Interviewer: The target is a thioredoxin family protein from a Candidatus Helarchaeota archaeon.

Target sequence: MSKGEQEVDEELERIRKKKLQQLKYEVTHPKEDKPKFDTGGKVYWLSVLNFWELVRKYTKVVIECYADWCRPCKALEPILMKLASMHREILFAKLDIDKSAVIADQFQVQGVPTILFFRNGSLVDRQSGAIPIKTIEAHIRKFLG

Starting minibinder sequence: NIEEQFEEVLAKLDRLEKQGINPKKMRRYKKDVKQARKEVREMKEAGEELSPEQMAAIQQFFSILQ

A model of the two together, with the target as the first chain:
Amino acid sequence: MSKGEQEVDEELERIRKKKLQQLKYEVTHPKEDKPKFDTGGKVYWLSVLNFWELVRKYTKVVIECYADWCRPCKALEPILMKLASMHREILFAKLDIDKSAVIADQFQVQGVPTILFFRNGSLVDRQSGAIPIKTIEAHIRKFLG
Amino acid sequence: NIEEQFEEVLAKLDRLEKQGINPKKMRRYKKDVKQARKEVREMKEAGEELSPEQMAAIQQFFSILQ
Repeated sequence: MSKGEQEVDEELERIRKKKLQQLKYEVTHPKEDKPKFDTGGKVYWLSVLNFWELVRKYTKVVIECYADWCRPCKALEPILMKLASMHREILFAKLDIDKSAVIADQFQVQGVPTILFFRNGSLVDRQSGAIPIKTIEAHIRKFLG
Repeated sequence: NIEEQFEEVLAKLDRLEKQGINPKKMRRYKKDVKQARKEVREMKEAGEELSPEQMAAIQQFFSILQ
């Protein structure tokens, strides 16, 4: 057997062992009904200082990338507020692309509005344009569900 | 020291801008970094400390600019 095959077998066993330990923990330590990730039902404002803190702290994050000159972005504000009140387990937030250009460029946000969907700190979906609440909810179910 | 790291990043971005390397982007990035520095200074003036989570987020932001 080559060294590469032995290393793969050892890594698979480490993964299996970690999964078994997590399962044993979950069986012996039932989770409380109240989720740890209650967002308070409000829309948050992102900056360089808190972007990764919040995106990593919450399992499910929905971010509107906006700019002050973006007229369709204003139509999304009441939609995001309603969604945040309905989905306390999801962090809904806004990112001003003119004040956070580094982050906007990192995610290749070229137009506004753009909605980014994060799960477990990773981008899992992107939607450009002003889309209705029903479409946002469908993407939440599909990618954050 | 977080203030030294802000100054190092700003100096790098200023150098890249003066060299003509994406100068509009470099100016926008300098604006982001200056705003972050202002927010950190305001926290310190209010007697607040950066949490370990906030410090890690700032370091990740700096690593993107390296």

All structures and binding outcomes discussed here are computed predictions, not measurements.

What does the binder change Q60K do?

Designer: Q60, on the binder's third helix, lies against target W52 and hydrogen-bonds to target R56. With lysine, predicted affinity is about the same, so the starting design remains the running best. K60 touches both residues, and that contact may offset placing a positive charge near R56.

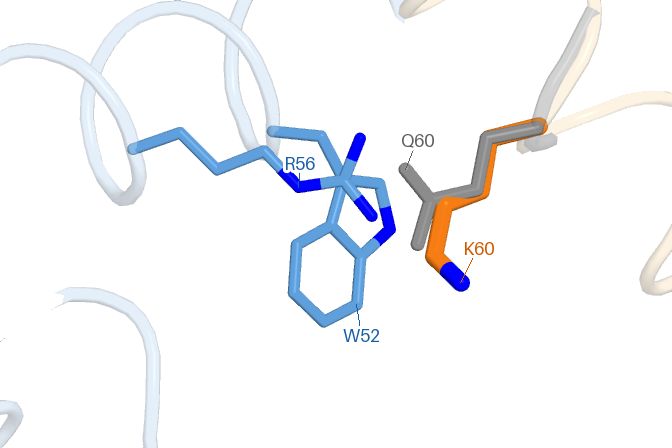
Q60K beside target W52 and R56, with the old side chain gray, the new one orange and target residues blue. Throughout, dashed lines are the polar contacts of just the one model drawn; the text counts only contacts that most of the models share.

Interviewer: What about K25L with F61V?

Designer: Binder K25, on the second helix, grazes target D105, while F61, on the third, rests on target V48 and V102. Predicted affinity falls. The variant has no reliable modelled placement. Valine may be too short to reach the target's two valines, but either change could be responsible.

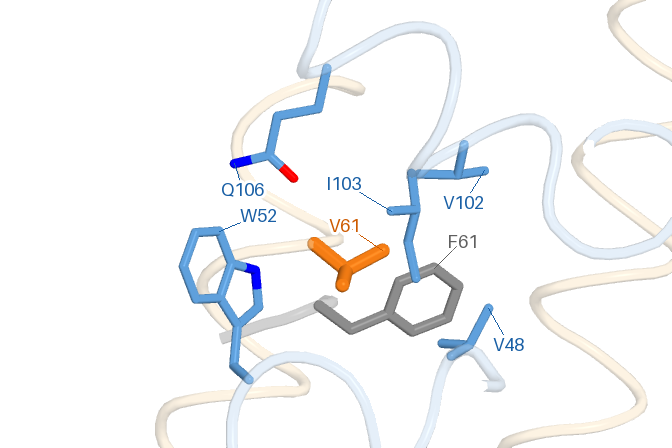
F61V among target V48, W52, V102, I103 and Q106.

Interviewer: And Q54E with Q60A?

Designer: Q54, on the third helix, lightly brushes target L49 and E53, and Q60 meets target W52 and R56. This variant is expected to be a weaker binder. Its position is uncertain, so repulsion from target E53 and lost contact with W52 are only possible explanations.

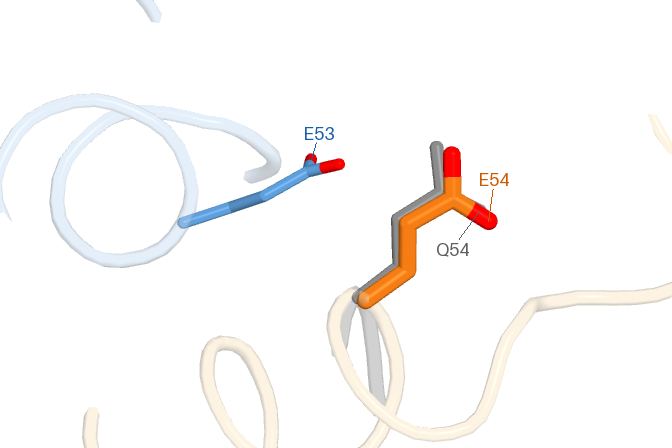
Q54E near target E53, with the variant overlaid on the earlier pose.

Interviewer: How does E39L fare?

Designer: E39, on the second helix, leans on target L49. Leucine is predicted to destabilize the complex. No dependable arrangement emerges, but I infer that this position prefers a polar tip despite its hydrophobic neighbor.

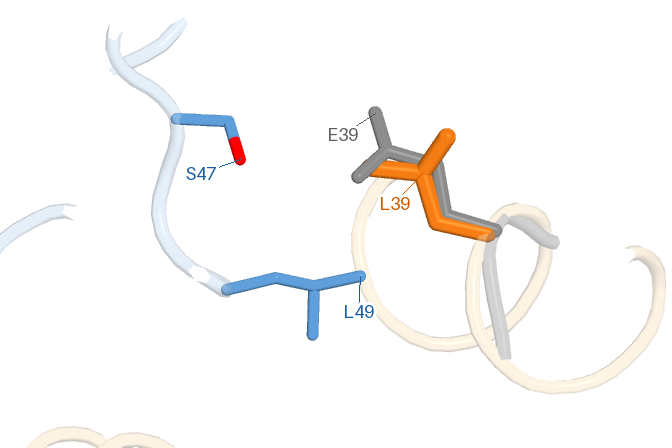
E39L near target S47 and L49, overlaid on the earlier pose.

Interviewer: What happens with E39R and Q60V together?

Designer: E39 contacts target L49, and Q60 contacts target W52 and R56. Predicted affinity hardly moves, and neither change is kept. R39 still meets L49, and V60 meets W52 without the bond to R56. Binder R28 gains a hydrogen bond to the target's I97 backbone and a salt bridge with D98, while binder D32 loses its packing against A101. Gains and losses may cancel.

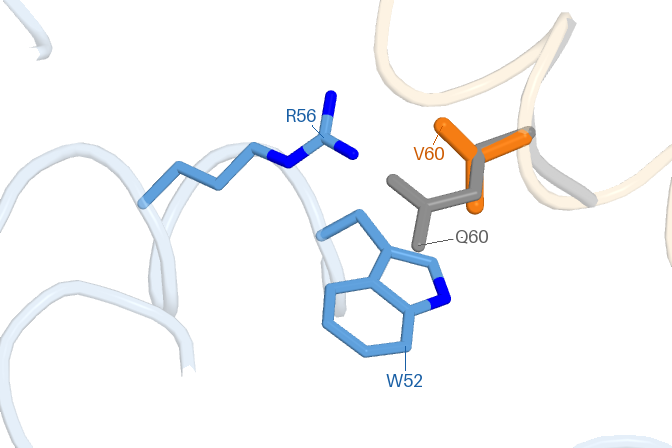
Q60V beside target W52 and R56, with the old binder overlaid on the new pose.

Interviewer: What about D32H?

Designer: D32, on the second helix, sits against target S100, A101 and V102, hydrogen-bonding to the backbone of the latter two. Predicted affinity rises sharply, making this the running best. Histidine keeps those bonds and touches K99, S100, V102 and I103. Binder R28 gains bonds to target I97 and D105, and binder Q35 reaches K99, although some contact with target L49 and W52 goes. The ring probably fills this site, where a target loop enters a helix, more fully while still satisfying the backbone.

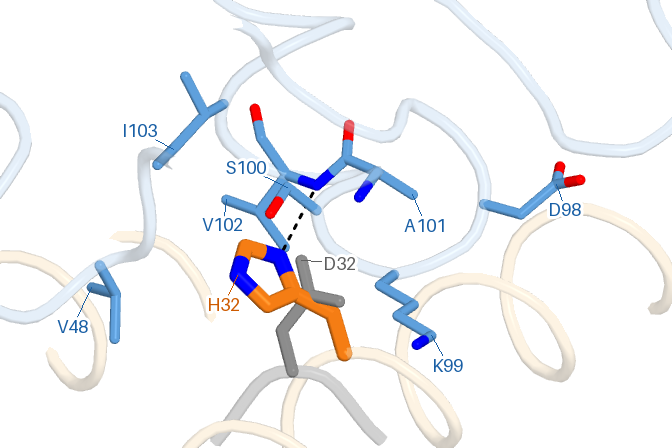
D32H beside target V48 and the stretch from D98 to I103.

Interviewer: On that background, what do Y29K and V40Y do?

Designer: Both are on the second helix. Y29 covers target A101, V102 and D105 and hydrogen-bonds to D105, while V40 just reaches target L49. Predicted affinity is much lower. The model cannot place this variant with confidence. Losing the aromatic ring at 29 or adding bulk at 40 could each be costly.

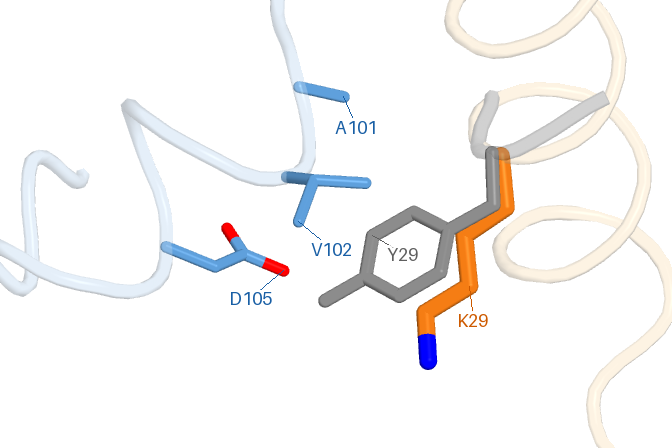
Y29K near target A101, V102 and D105, overlaid on the earlier pose.

Interviewer: And E53A in the binder?

Designer: In the running best, this third-helix glutamate makes no lasting target contact. Predicted affinity is essentially unchanged, and the change is not kept. Alanine makes none either, which likely explains the indifference.

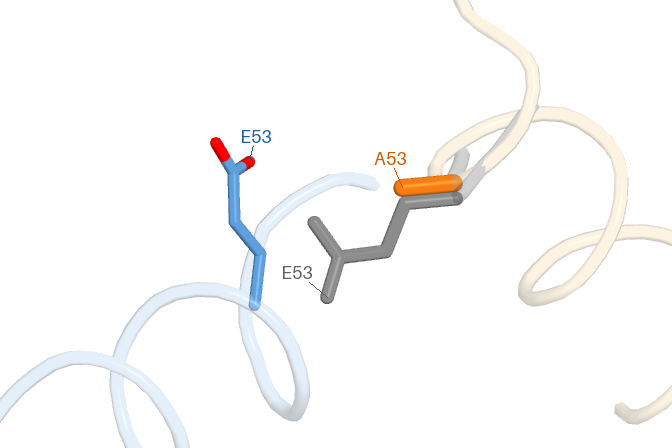
Binder change E53A, shown with the target's own E53.

Interviewer: How about Q35V with F61L?

Designer: Q35, on the second helix, touches target K99, and F61 lies on target V48 and V102. The pair is predicted to stabilize the complex, and both join the running best. The new residues keep those partners, while binder I58, I64 and L65 gain contact with target V48, Q106 and V102, respectively. Leucine may let the third helix settle closer, though its effect cannot be separated from that of Q35V.

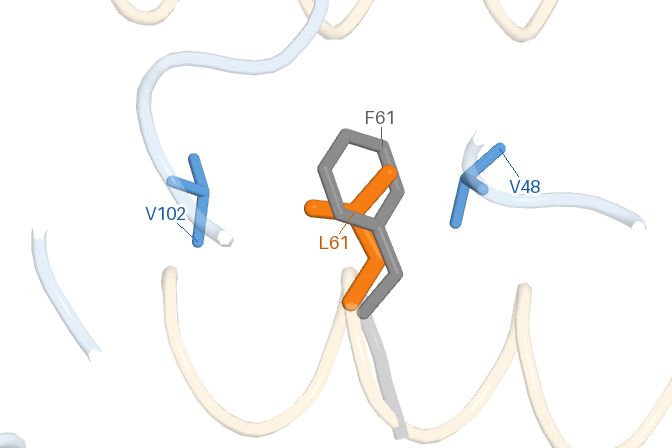
F61L beside target V48 and V102, with the old binder overlaid on the new pose.

Interviewer: What comes of K31V with Q60K?

Designer: Binder K31, on the second helix, rests against target D98, and Q60 now only skims target W52. Predicted affinity is higher, so this becomes the running best. V31 scarcely reaches D98, K60 lies against W52 near the like-charged R56, and binder I58 loses target V48. Better contact with W52 may help, but Q60K alone makes little difference in the starting design, so neither change can take the credit.

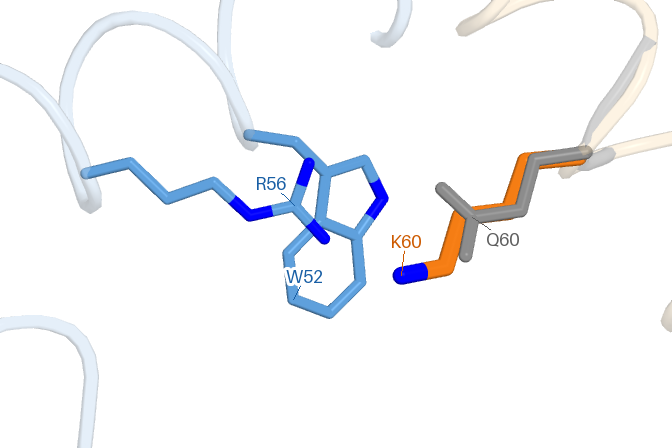
Q60K beside target W52 and R56, with the old binder overlaid on the new pose.

Interviewer: What does Y29M do?

Designer: Y29 spans target A101 and V102 and bonds to D105. With methionine, the design is expected to be a much weaker binder. There is no trustworthy pose to inspect, but a flexible hydrophobic chain apparently cannot replace tyrosine's flat ring and hydroxyl.

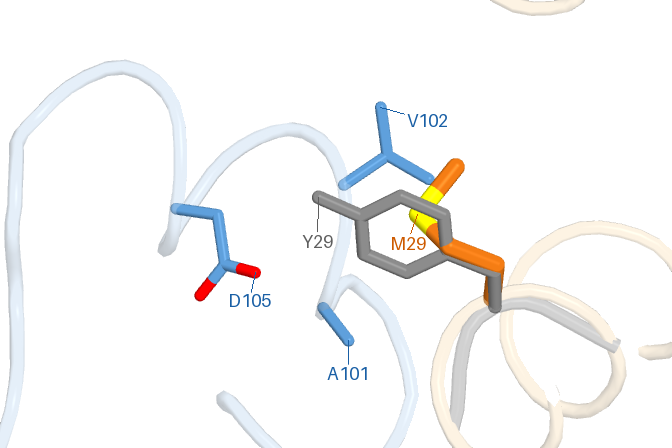
Y29M near target A101, V102 and D105, overlaid on the earlier pose.

Interviewer: And H32T with E39Y?

Designer: H32 nestles among target K99, S100, V102 and I103, bonding to the V102 backbone. E39 now hydrogen-bonds to target S47 and touches L49. Predicted affinity falls steeply. T32 bonds to the K99 and A101 backbone instead and meets V48, but loses S100 and I103. Y39 keeps only L49. Binder A57 gains L49, while K60 and L61 lose their packing, suggesting that the pair shifts how the binder sits.

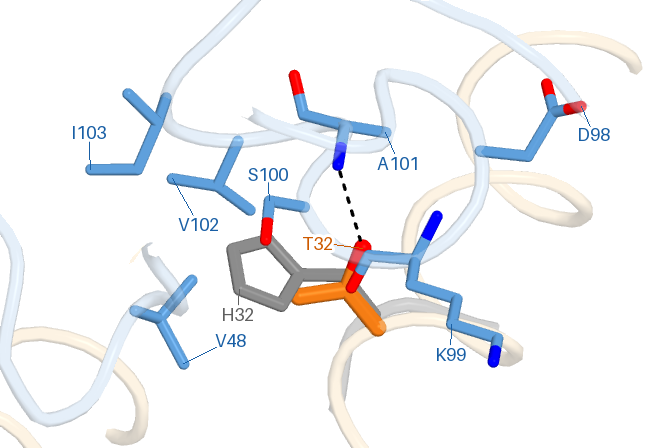
H32T beside target V48 and the stretch from D98 to I103.

Interviewer: What about E53Y with K60G?

Designer: Binder E53 has no consistent partner, while K60 lies on target W52. Predicted affinity is lower. Neither new residue holds a target contact, and binder I64 and L65 lose target Q106 and V102, respectively. Glycine removes a side chain and may loosen the helix, though the tyrosine could contribute too.

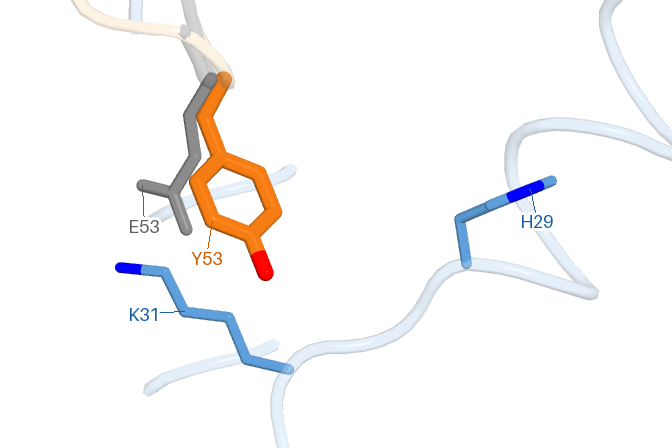
E53Y with target H29 and K31, the old binder overlaid on the new pose.

Interviewer: How do K25R and R28L fare?

Designer: K25 brushes target D105. R28, a turn along the second helix, bonds to the target's I97 backbone, forms a salt bridge with D98 and touches A101. The variant is predicted to destabilize the complex greatly. R25 pairs with D105 and binder I58 regains target V48, but L28 only grazes A101. The new salt bridge seems a poor substitute for R28's polar network.

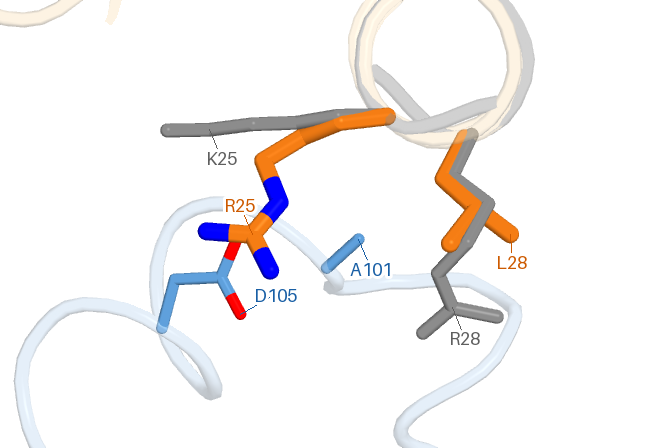
R28L and K25R near target A101 and D105, with the old binder overlaid on the new pose.

Interviewer: What happens with H32F?

Designer: H32 contacts target K99, S100, V102 and I103, with a hydrogen bond to the V102 backbone. Predicted affinity is far lower. Phenylalanine keeps those neighbors and adds target V48, as does binder I58, but the hydrogen bond disappears. Covering a polar backbone group without offering it a partner is probably what costs so much.

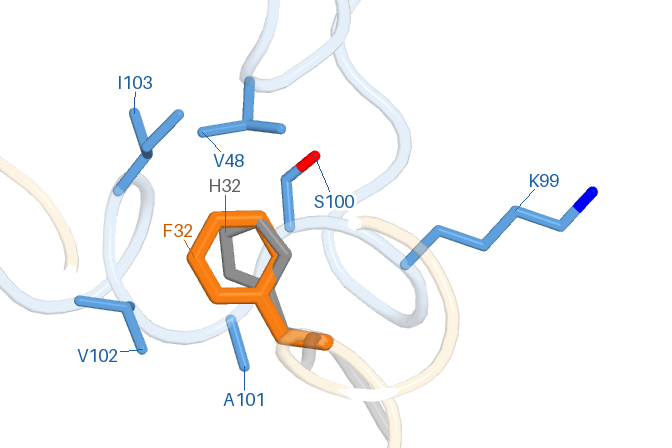
H32F beside target V48 and the stretch from K99 to I103.

Interviewer: And R28M with L61G?

Designer: R28 engages target I97, D98 and A101, and L61 covers target V48 and V102. A far weaker binder is expected. Its placement is unresolved. Methionine cannot make arginine's polar bonds and glycine offers no hydrophobic side chain, so both helices may lose their grip.

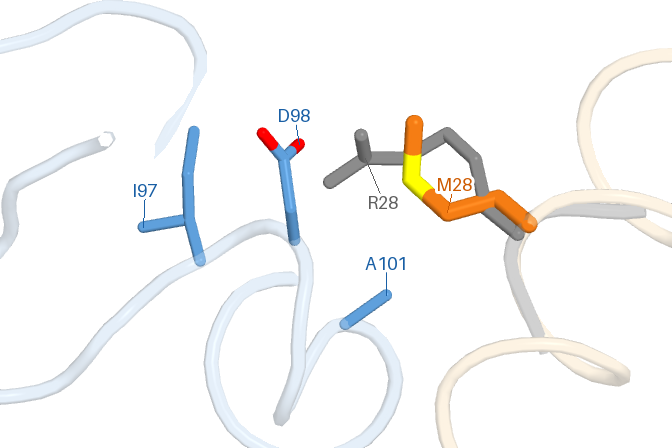
R28M near target I97, D98 and A101, overlaid on the earlier pose.

Interviewer: What about E53K with L61A?

Designer: Binder E53 lacks a stable contact, and L61 sits on target V48 and V102. Predicted affinity falls a long way. K53 finds no steady partner, and A61 hardly reaches V102. Elsewhere in the binder, R28 trades target D98 for D105, H32 and A36 gain V48, H32 loses K99, and K60 leaves W52. A gap left by the smaller residue at 61 is a plausible cause, though it is not isolated.

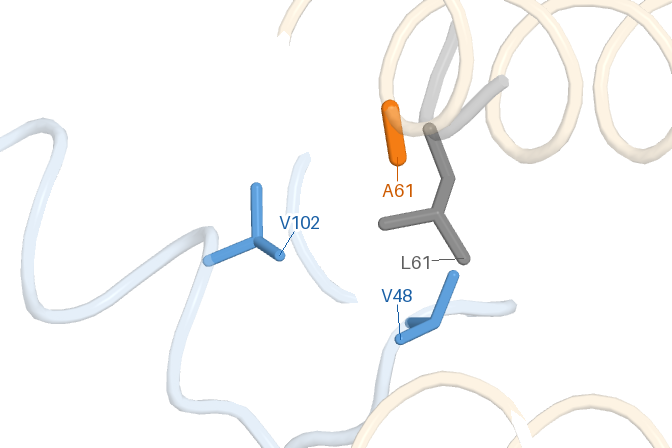
L61A beside target V48 and V102.

Interviewer: What does E39W do?

Designer: E39 bonds to target S47 and lies against L49. Tryptophan is predicted to destabilize the complex severely. No convincing bound arrangement appears, but as with leucine, a largely hydrophobic side chain seems ill suited here.

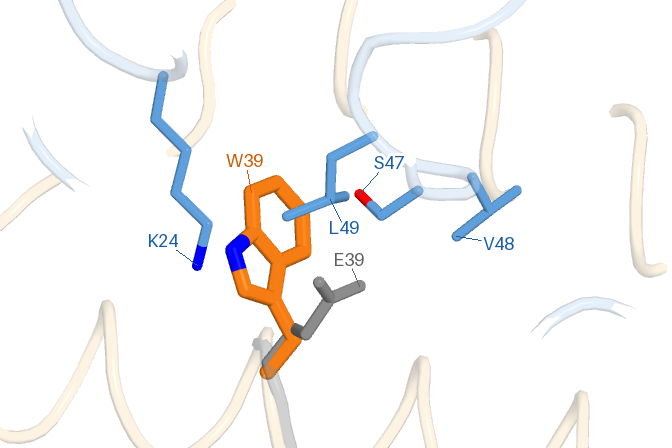
E39W near target K24, S47, V48 and L49, overlaid on the earlier pose.

Interviewer: And E48Q?

Designer: E48 sits in a binder loop with no persistent target contact. Predicted affinity stays about level, and the running best stands. Glutamine also remains unengaged, so this charge probably matters little.

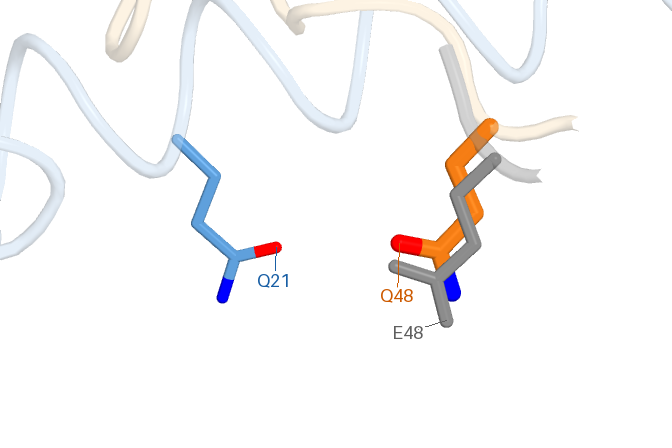
E48Q, shown with target Q21.

Interviewer: Which design is best overall?

Designer: The one carrying K31V, D32H, Q35V, Q60K and F61L. Its predicted affinity is much higher than the starting design's, and its interface is modelled with confidence.

Final sequence: NIEEQFEEVLAKLDRLEKQGINPKKMRRYKVHVKVARKEVREMKEAGEELSPEQMAAIQKLFSILQ

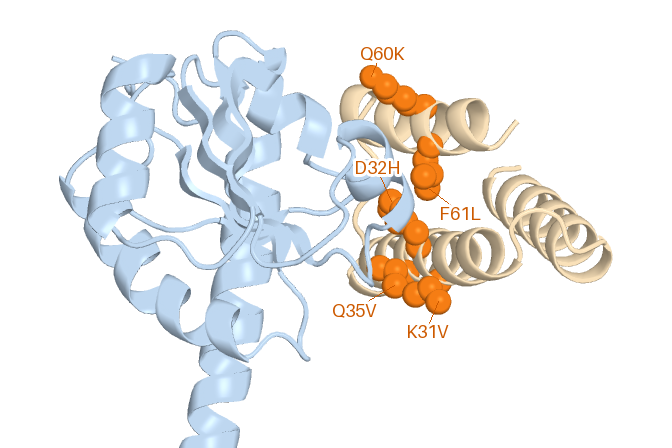
The final complex, with the target pale blue, the binder pale orange and side chains that differ from the start as orange spheres.

Interviewer: What does this target want from a binder?

Designer: The predictions favor a second helix that combines close fit with hydrogen bonds. Histidine at 32 is the clearest case, fitting against target K99 to I103 while bonding to the backbone. Arginine at 28 serves target I97 and D98, and tyrosine at 29 covers A101 and V102 while bonding to D105. Position 39 suits a long polar residue such as glutamate beside target S47 and L49.

On the third helix, they favor hydrophobic cover for target V48, L49 and V102, from leucine at 61 supported by A57, I58, I64 and L65, with lysine at 60 reaching target W52. The gains from binder V31, V35, K60 and L61 come in pairs, so their individual worth is uncertain.

They disfavor phenylalanine at 32, methionine at 29 and bulky hydrophobic residues at 39. Paired changes also warn against replacing R28, shrinking 61 below leucine or putting glycine at 60. The single changes at binder positions 48 and 53, which hold no steady contact, offer no predicted gain.